The target is a bacterial T9SS type A sorting domain-containing protein.

Target sequence: MKRLESYHLSQNYPNPFNPCTEISYHLPKPSFVTLKVYDVLGREMMTLVNEKKPAGTYKINLNALGLESGIYFYQLKTEDFTEKKKMILLK

Starting nanobody, numbered sequentially along the chain: QVQLVESGGGLVQAGGSLRLSCAASGATSSIVVMTWFRQAPGKEREFVAAVLVDDGGTTYLPSVKGRFTISRDNAKNTVYLQMSSLKPEDTAVYYCGGYTLRLGGGGKLKLYWGQGTQVTVSS

In silico complex, binder last:
């Protein structure tokens, strides 16, 4: 509640996941947003968001059917905020 | 190498409960997730539940959520599956799995599993 004025990237749920999971984030102001998935070597696997979005809270459903079981990262990036979280895919 | 040994299976009436156990041995420090999956005759292997070694996060097959609970004894690399409200559809061989991080594998996981324990739910 008292964090509504700041950027936030949630831990995906469920985690570990198979093969679907949900990622939530919050923008306190209009922002150009990228949300991307990387492997542990930093290779870009997927782009989930790449556009300007108004302030608000957003939910993204990720379907990882095309990826192997493993450790991955998702990163939210704007002009003023960068955060990444680890997620574990089990197929 | 990781070895996994399941126990606790048996015959139970519908509505009943069982607790499965799985002991992991060998190179257990590489295990990052422990799982249960099951296979009924003529069907493919089906994921049932998983628990993360580091923070205890869990996930479940939707059809067992609320009826089955996975848990882990951190000190002994033992995982449990508490099954309740069992249905004939839960009849299967239950396998314990360990997902391991391979050195040089780019974050990809390798699954080891045991020989399984039979669970039979009669109506």

Nothing here was measured: every structure and outcome comes from a prediction model.

We begin with p.Asp54Glu/p.Asp55Asn/p.Lys110Asp. In the binder's CDR2, Asp54 forms a salt bridge with target Lys86, while Asp55, like Lys110 in CDR3, has no lasting contact. Predicted affinity rises, and this mutant becomes our template, the design that later edits build on. Glu54 keeps the bridge. The salt bridge to target Glu68 passes from binder Lys108 to Arg102, leaving Lys108 near the like-charged target Arg43, and binder Leu101 loosens from target Ile71. No single edit can claim the gain.

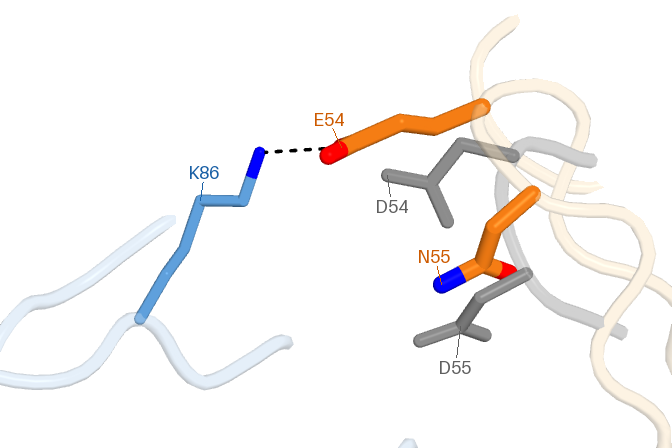
The p.Asp54Glu/p.Asp55Asn edits beside target Lys86, with old side chains gray, new ones orange and target residues blue. Throughout, dashed lines are the polar contacts of just the one model drawn; some don't hold up in repeat predictions, and the text doesn't count them.

Next is p.Gly107Leu/p.Lys108Arg, in CDR3. Gly107 makes a backbone-to-backbone hydrogen bond with target Ile71, and Lys108 rests against target Glu68. The model reports severely impaired binding and cannot place the nanobody reliably. Arginine preserves the charge, so suspicion falls on losing glycine, whose small size and flexibility may permit that backbone pairing.

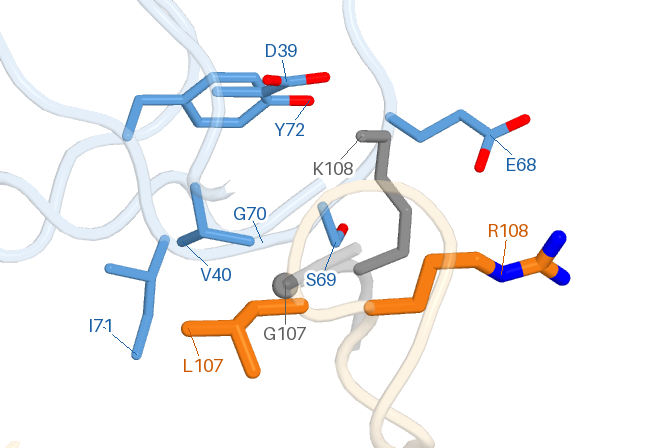
The p.Gly107Leu/p.Lys108Arg edits near target Val40, Glu68 and Ile71.

Now take p.Val33Ser/p.Leu109Gly. Val33, in CDR1, lies against target Ile88 and Leu90. Leu109, in CDR3, covers target Ser69 and Gly70 and pairs its backbone with Ser69. This mutant is likely very detrimental to binding, and no dependable complex emerges. Both edits remove hydrophobic surface, which may explain the loss.

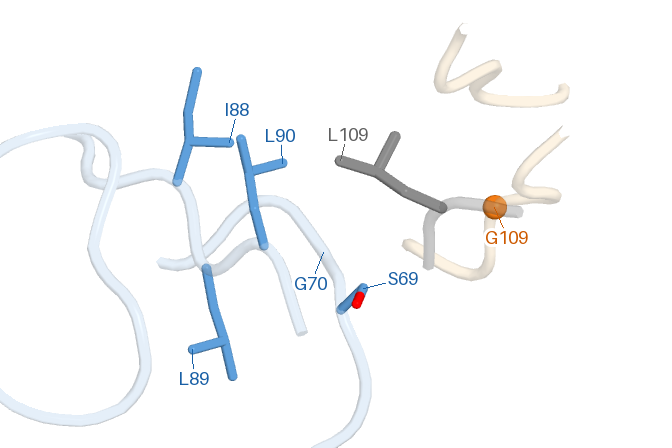
The p.Leu109Gly edit, overlaid on the template's pose, near target Ser69, Gly70 and Leu90.

In p.Ala50Val/p.Gly107Lys, we change a CDR2 alanine that grazes target Pro16, along with the glycine bonded to target Ile71. The expected effect on affinity is strongly detrimental, and the binding mode becomes uncertain. Again, a side chain at 107 may obstruct the close approach of the backbones.

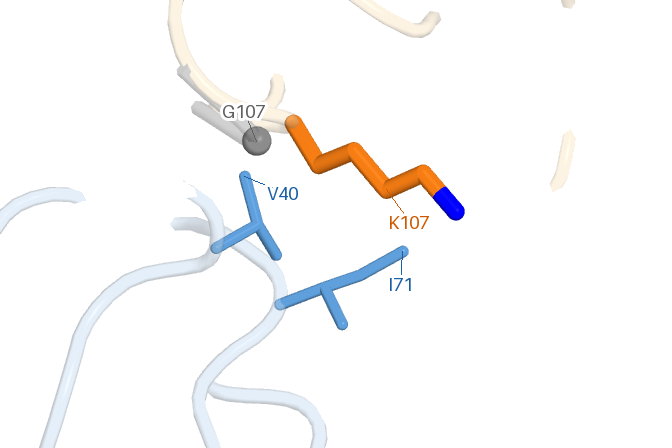
The p.Gly107Lys edit near target Val40 and Ile71.

Consider p.Val33Ile/p.Leu52Thr/p.Tyr99Ser. Val33 touches target Ile88 and Leu90, and CDR2's Leu52 touches target Pro16 and Ile88. CDR3's Tyr99 lies against target Ser69 and Leu90 and hydrogen-bonds to the backbone of Lys91. The predicted call is much weaker binding than the template, without a credible pose. Serine has neither tyrosine's ring nor its reach, though any of these edits could contribute.

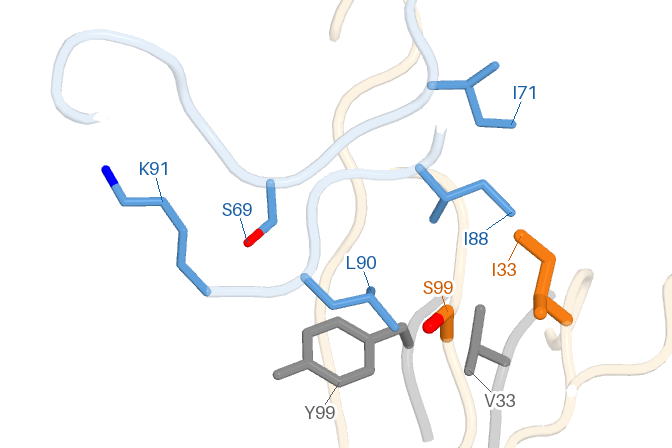
The p.Val33Ile/p.Tyr99Ser edits near target Ile88, Leu90 and Lys91.

We turn to p.Ala50Ser/p.Thr100Val. Ala50 only brushes target Pro16, and Thr100, in CDR3, makes no persistent contact. Here we get a gain in predicted affinity, and both edits enter the template. Ser50 still only brushes Pro16 and Val100 stays off the target, so the contacts do not explain the gain.

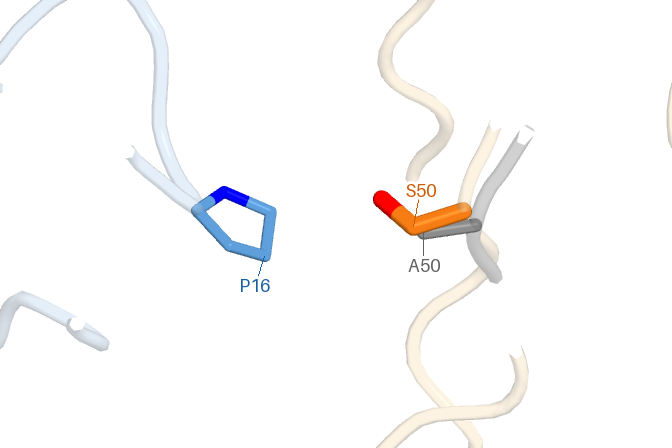
The p.Ala50Ser edit beside target Pro16.

With p.Thr35Ser/p.Gly106Lys, we edit the margins: CDR1's Thr35 skims target Leu90, and CDR3's Gly106 skims target Val40 and Leu41. The model's output is impaired binding. Ser35 loses its contact, Lys106 settles against Leu41, binder Leu52 packs against target Ile88, and binder Thr59 bonds to the backbone of target Pro16. These added contacts do not account for a loss; perhaps the loop needs glycine's flexibility.

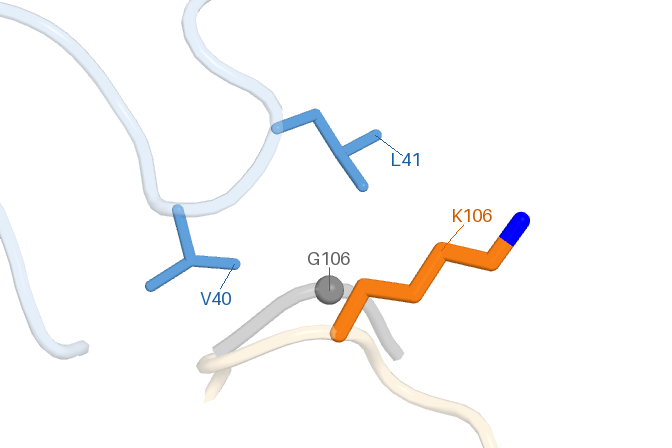
The p.Gly106Lys edit near target Val40 and Leu41.

Then comes p.Ser50Val/p.Gly106Ile, replacing light contacts with target Pro16 and with target Val40 and Leu41, respectively. Relative to the template, this is likely detrimental to binding. Val50 now packs against Pro16 and Ile106 against Leu41, yet the extra hydrophobic contact brings no net benefit. Valine at 50 does allow a pose, which points to Lys107 as the cause of the earlier collapse.

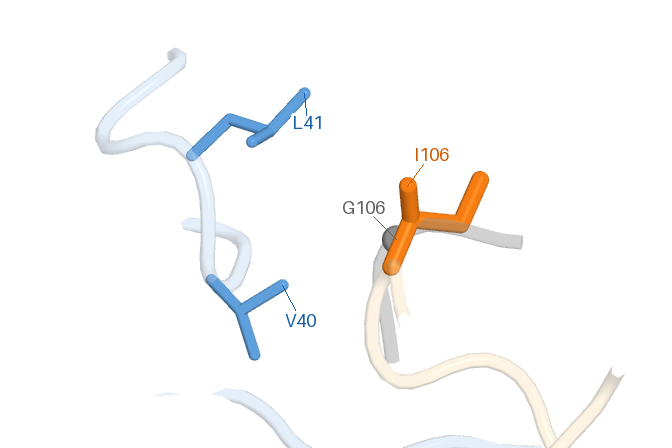
The p.Gly106Ile edit near target Val40 and Leu41.

Our next mutant is p.Val33Leu/p.Leu101Thr/p.Leu109Tyr. Val33 meets target Leu90, CDR3's Leu101 just reaches target Ile71, and Leu109 covers target Ser69 and Gly70. The computed effect on affinity is highly detrimental, with no trustworthy placement. The larger residues at 33 and 109 may crowd the interface.

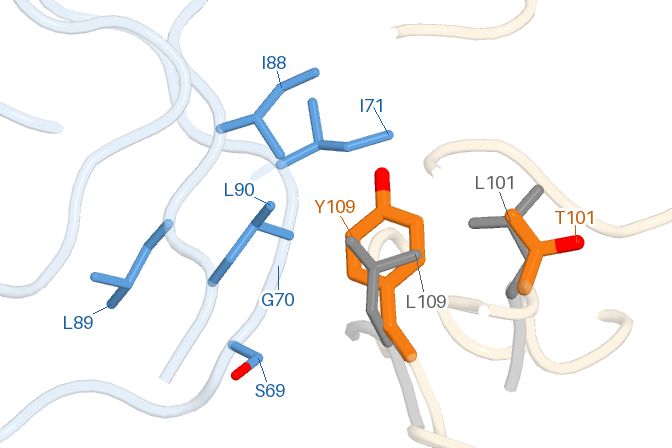
The p.Leu101Thr/p.Leu109Tyr edits, overlaid on the template's pose, near target Ser69, Gly70 and Ile71.

Look now at p.Leu52Ile/p.Leu109Asn. Leu52 rests on target Pro16, while Leu109 pairs with the backbone of target Ser69. Binding is predicted to be greatly weakened, and the model settles on no clear complex. Asparagine is close to leucine in size but polar, suggesting that position 109 needs hydrophobic character.

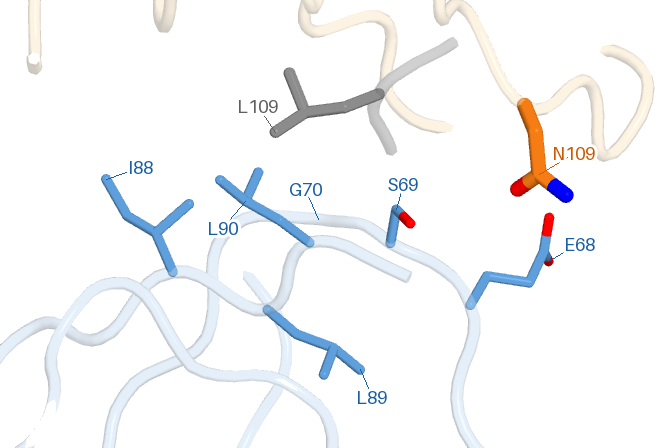
The p.Leu109Asn edit, overlaid on the template's pose, near target Ser69, Gly70 and Leu90.

In p.Val33Ala/p.Leu52Ile, the outgoing residues contact target Leu90 and Pro16, respectively. Predicted affinity goes up, and we carry both edits forward. Ala33 still reaches Leu90, while Ile52 spans target Asn15, Pro16 and Ile88. Binder Val32 now meets Ile88, and binder Thr59 both packs against Pro16 and bonds to its backbone. The smaller alanine may let these loops sit closer. Since Ile52 is accommodated here, Asn109 probably caused the preceding loss.

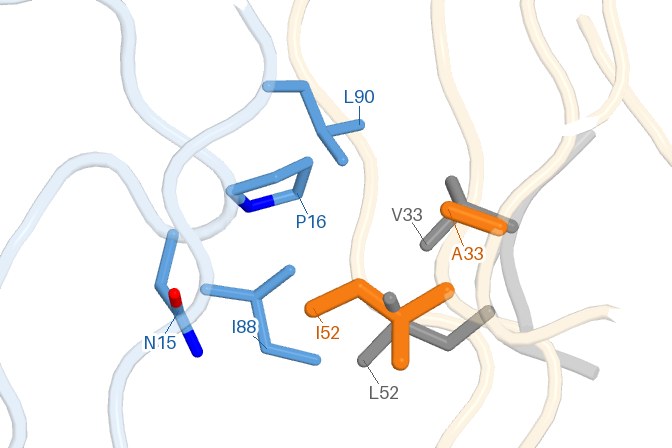
The p.Val33Ala/p.Leu52Ile edits near target Asn15, Pro16, Ile88 and Leu90.

Next, p.Val32Met/p.Ile52Tyr/p.Leu109His. CDR1's Val32 and CDR2's Ile52 share target Ile88, with Ile52 also touching Asn15 and Pro16; Leu109 lies over target Ser69 and Gly70. The model returns sharply impaired binding and no convincing pose. Bulkier groups may overfill the space around Ile88, and histidine may be a poor substitute for the aliphatic leucine.

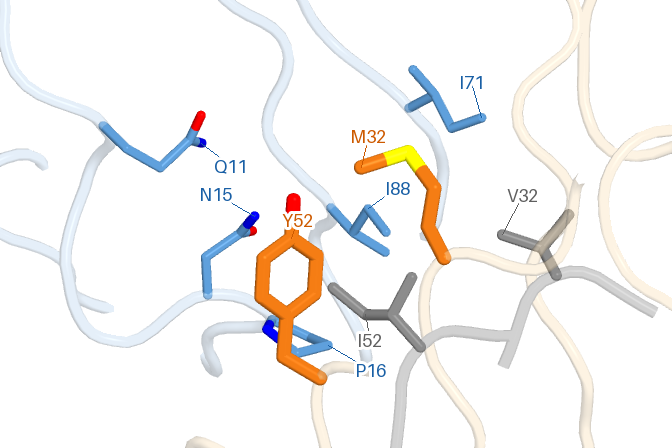
The p.Val32Met/p.Ile52Tyr edits near target Asn15, Pro16 and Ile88.

Take p.Lys108His/p.Leu109Ser. Lys108 lies against target Glu68 and near Arg43, and Leu109 has both backbone and packing contacts at target Ser69 and Gly70. This pair is likely to harm binding greatly. His108 touches target Glu68 and Tyr72, binder Gly106 gains a backbone bond to target Val40, and binder Val32 leaves target Ile88. Ser109 keeps its backbone bond but loses the packing, which suggests that the bond alone is not enough.

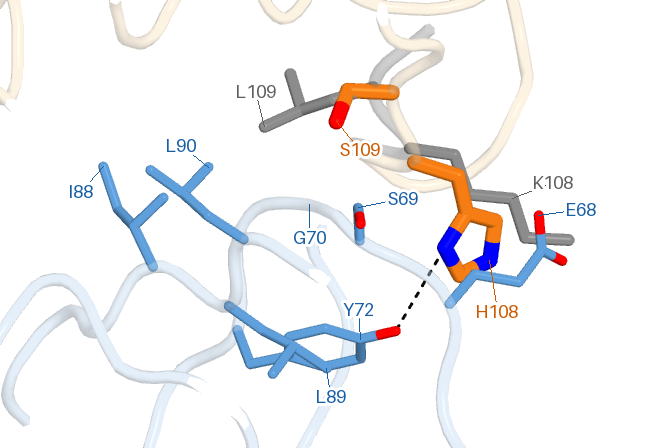
The p.Lys108His/p.Leu109Ser edits near target Glu68, Ser69, Gly70 and Tyr72.

We move to p.Ile52Leu/p.Gly106Arg. Ile52 contacts target Asn15, Pro16 and Ile88, while Gly106 grazes target Asp39, Val40 and Leu41. The expected effect on affinity is detrimental. Leu52 keeps the same partners, though binder Val32 loses Ile88. Arg106 packs against Leu41 but brings positive charge near target Arg43. Repulsion may contribute, but neutral isoleucine also accompanied a loss, so giving up glycine may be the shared cost.

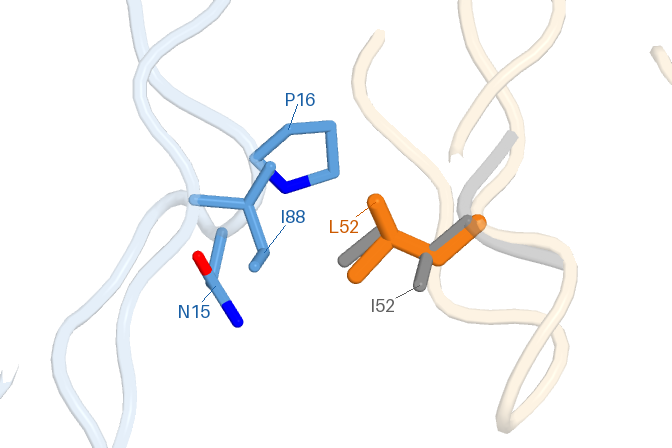
The p.Ile52Leu edit near target Asn15, Pro16 and Ile88.

Now p.Gly57Arg/p.Lys108Asn. Gly57, in CDR2, lightly touches target Asn15 and Pro16, and Lys108 sits by target Glu68 and Arg43. The prediction calls binding weaker than the template's. Asn108 keeps Glu68 and removes the like-charge pairing, while Arg57 only grazes Asn15. But the nanobody shifts, pulling its Ile52 off Asn15 and its Thr59 off Pro16. That loosening of CDR2 plausibly explains the loss.

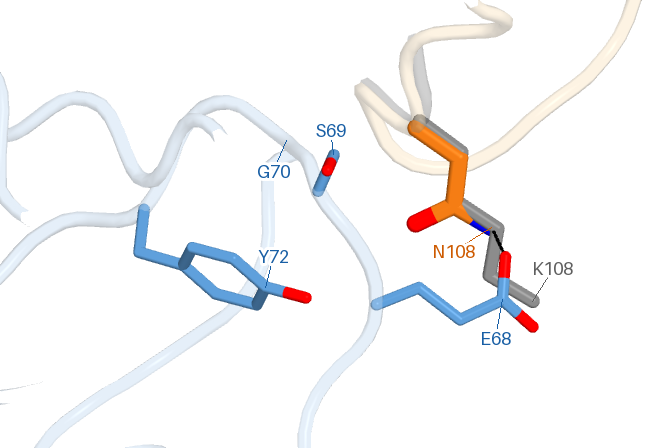
The p.Lys108Asn edit near target Glu68, Ser69 and Tyr72.

Consider p.Ile52His/p.Glu54Asp/p.Leu109His. Ile52 packs against target Asn15, Pro16 and Ile88, Glu54 bridges to target Lys86, and Leu109 covers target Ser69 and Gly70. Predicted affinity drops steeply, and the pose is unresolved. Aspartate made the same bridge in the starting design, so the likelier causes are the polar rings replacing aliphatic side chains.

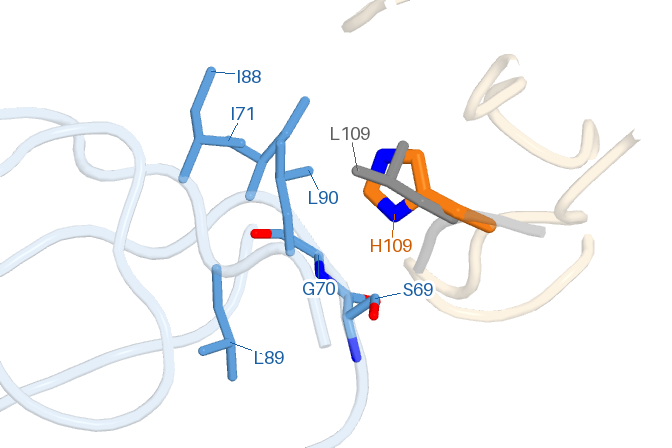
The p.Leu109His edit, overlaid on the template's pose, near target Ser69, Gly70 and Leu90.

In p.Thr59Phe/p.Gly107Pro, both outgoing residues make hydrogen bonds. Thr59, in CDR2, bonds to the backbone of target Pro16 while touching Pro14 and Pro16, and Gly107 pairs with target Ile71. The model gives heavily impaired binding, with no reliable arrangement of the partners. Phenylalanine lacks threonine's hydroxyl, and proline stiffens the backbone and removes its amide hydrogen, so both bonds may be at risk.

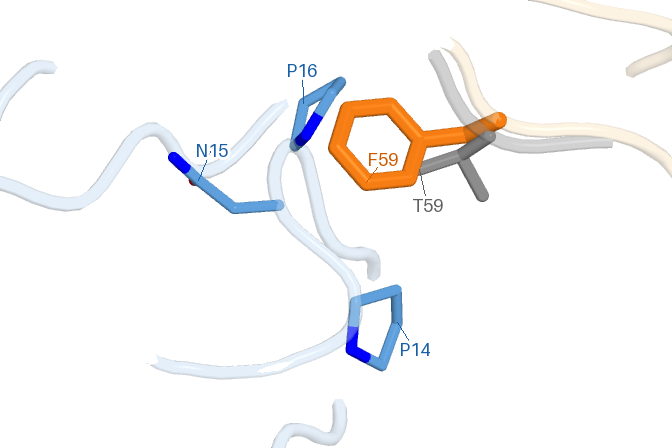
The p.Thr59Phe edit, overlaid on the template's pose, near target Pro14, Asn15 and Pro16.

We come to p.Glu54Phe/p.Thr58Gly, both in CDR2. Glu54 holds the salt bridge to target Lys86, and Thr58 brushes target Asn15 and Pro16. Against the template, this mutant is likely detrimental to binding. Phe54 lies against Lys86 but cannot pair with its charge, and Gly58 only brushes Asn15. The missing salt bridge is the probable cost, although the edits are not separated.

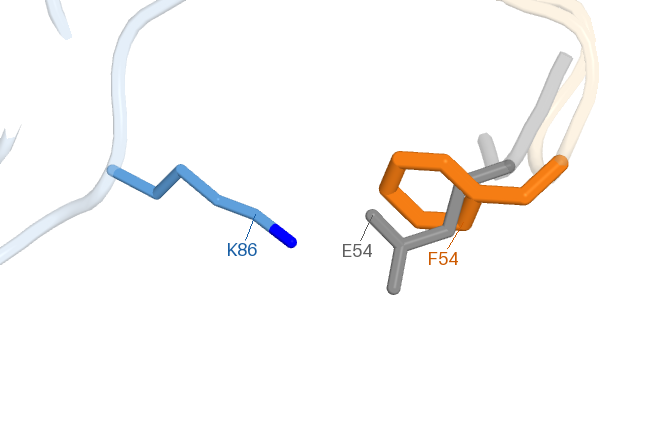
The p.Glu54Phe edit beside target Lys86.

The best design overall is therefore the template carrying p.Val33Ala/p.Ala50Ser/p.Leu52Ile/p.Asp54Glu/p.Asp55Asn/p.Thr100Val/p.Lys110Asp. It is predicted to bind far better than the starting nanobody, through a confidently modelled interface.

Final sequence: QVQLVESGGGLVQAGGSLRLSCAASGATSSIVAMTWFRQAPGKEREFVASVIVENGGTTYLPSVKGRFTISRDNAKNTVYLQMSSLKPEDTAVYYCGGYVLRLGGGGKLDLYWGQGTQVTVSS

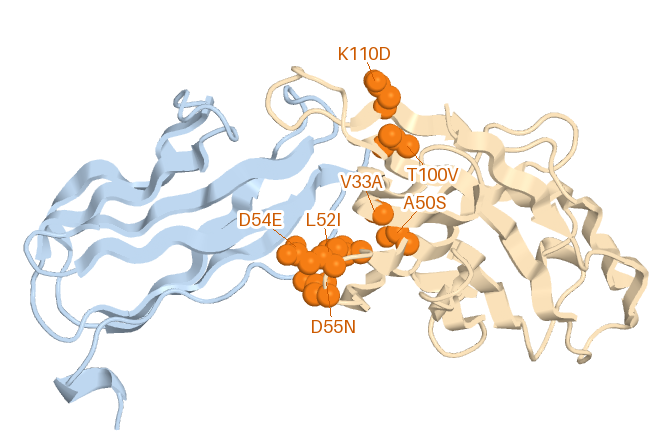
The final complex, with the target pale blue, the binder pale orange and side chains that differ from the start as orange spheres.

So what does this target want? The predictions favor a CDR3 that pairs its backbone with target Ser69 and Ile71, using leucine at 109 and glycine at 107. Every mutant replacing either fares far worse, though always alongside other edits. Glycine is also favored at binder position 106.

Around target Ile88 and Leu90, the predictions favor compact hydrophobic residues, Val32, Ala33 and Ile52, with Tyr99 reaching to the backbone of target Lys91. Binder Ile52 and Thr59 hold target Pro16, the threonine adding a hydrogen bond. Two charge pairs complete the modelled interface: an acid at binder position 54 for target Lys86, and binder Arg102 for target Glu68.

The predictions argue against bulky rings at 52 or 59, anything but leucine among the residues tried at 109, losing the acid at 54, and filling the glycine positions simply to add contact.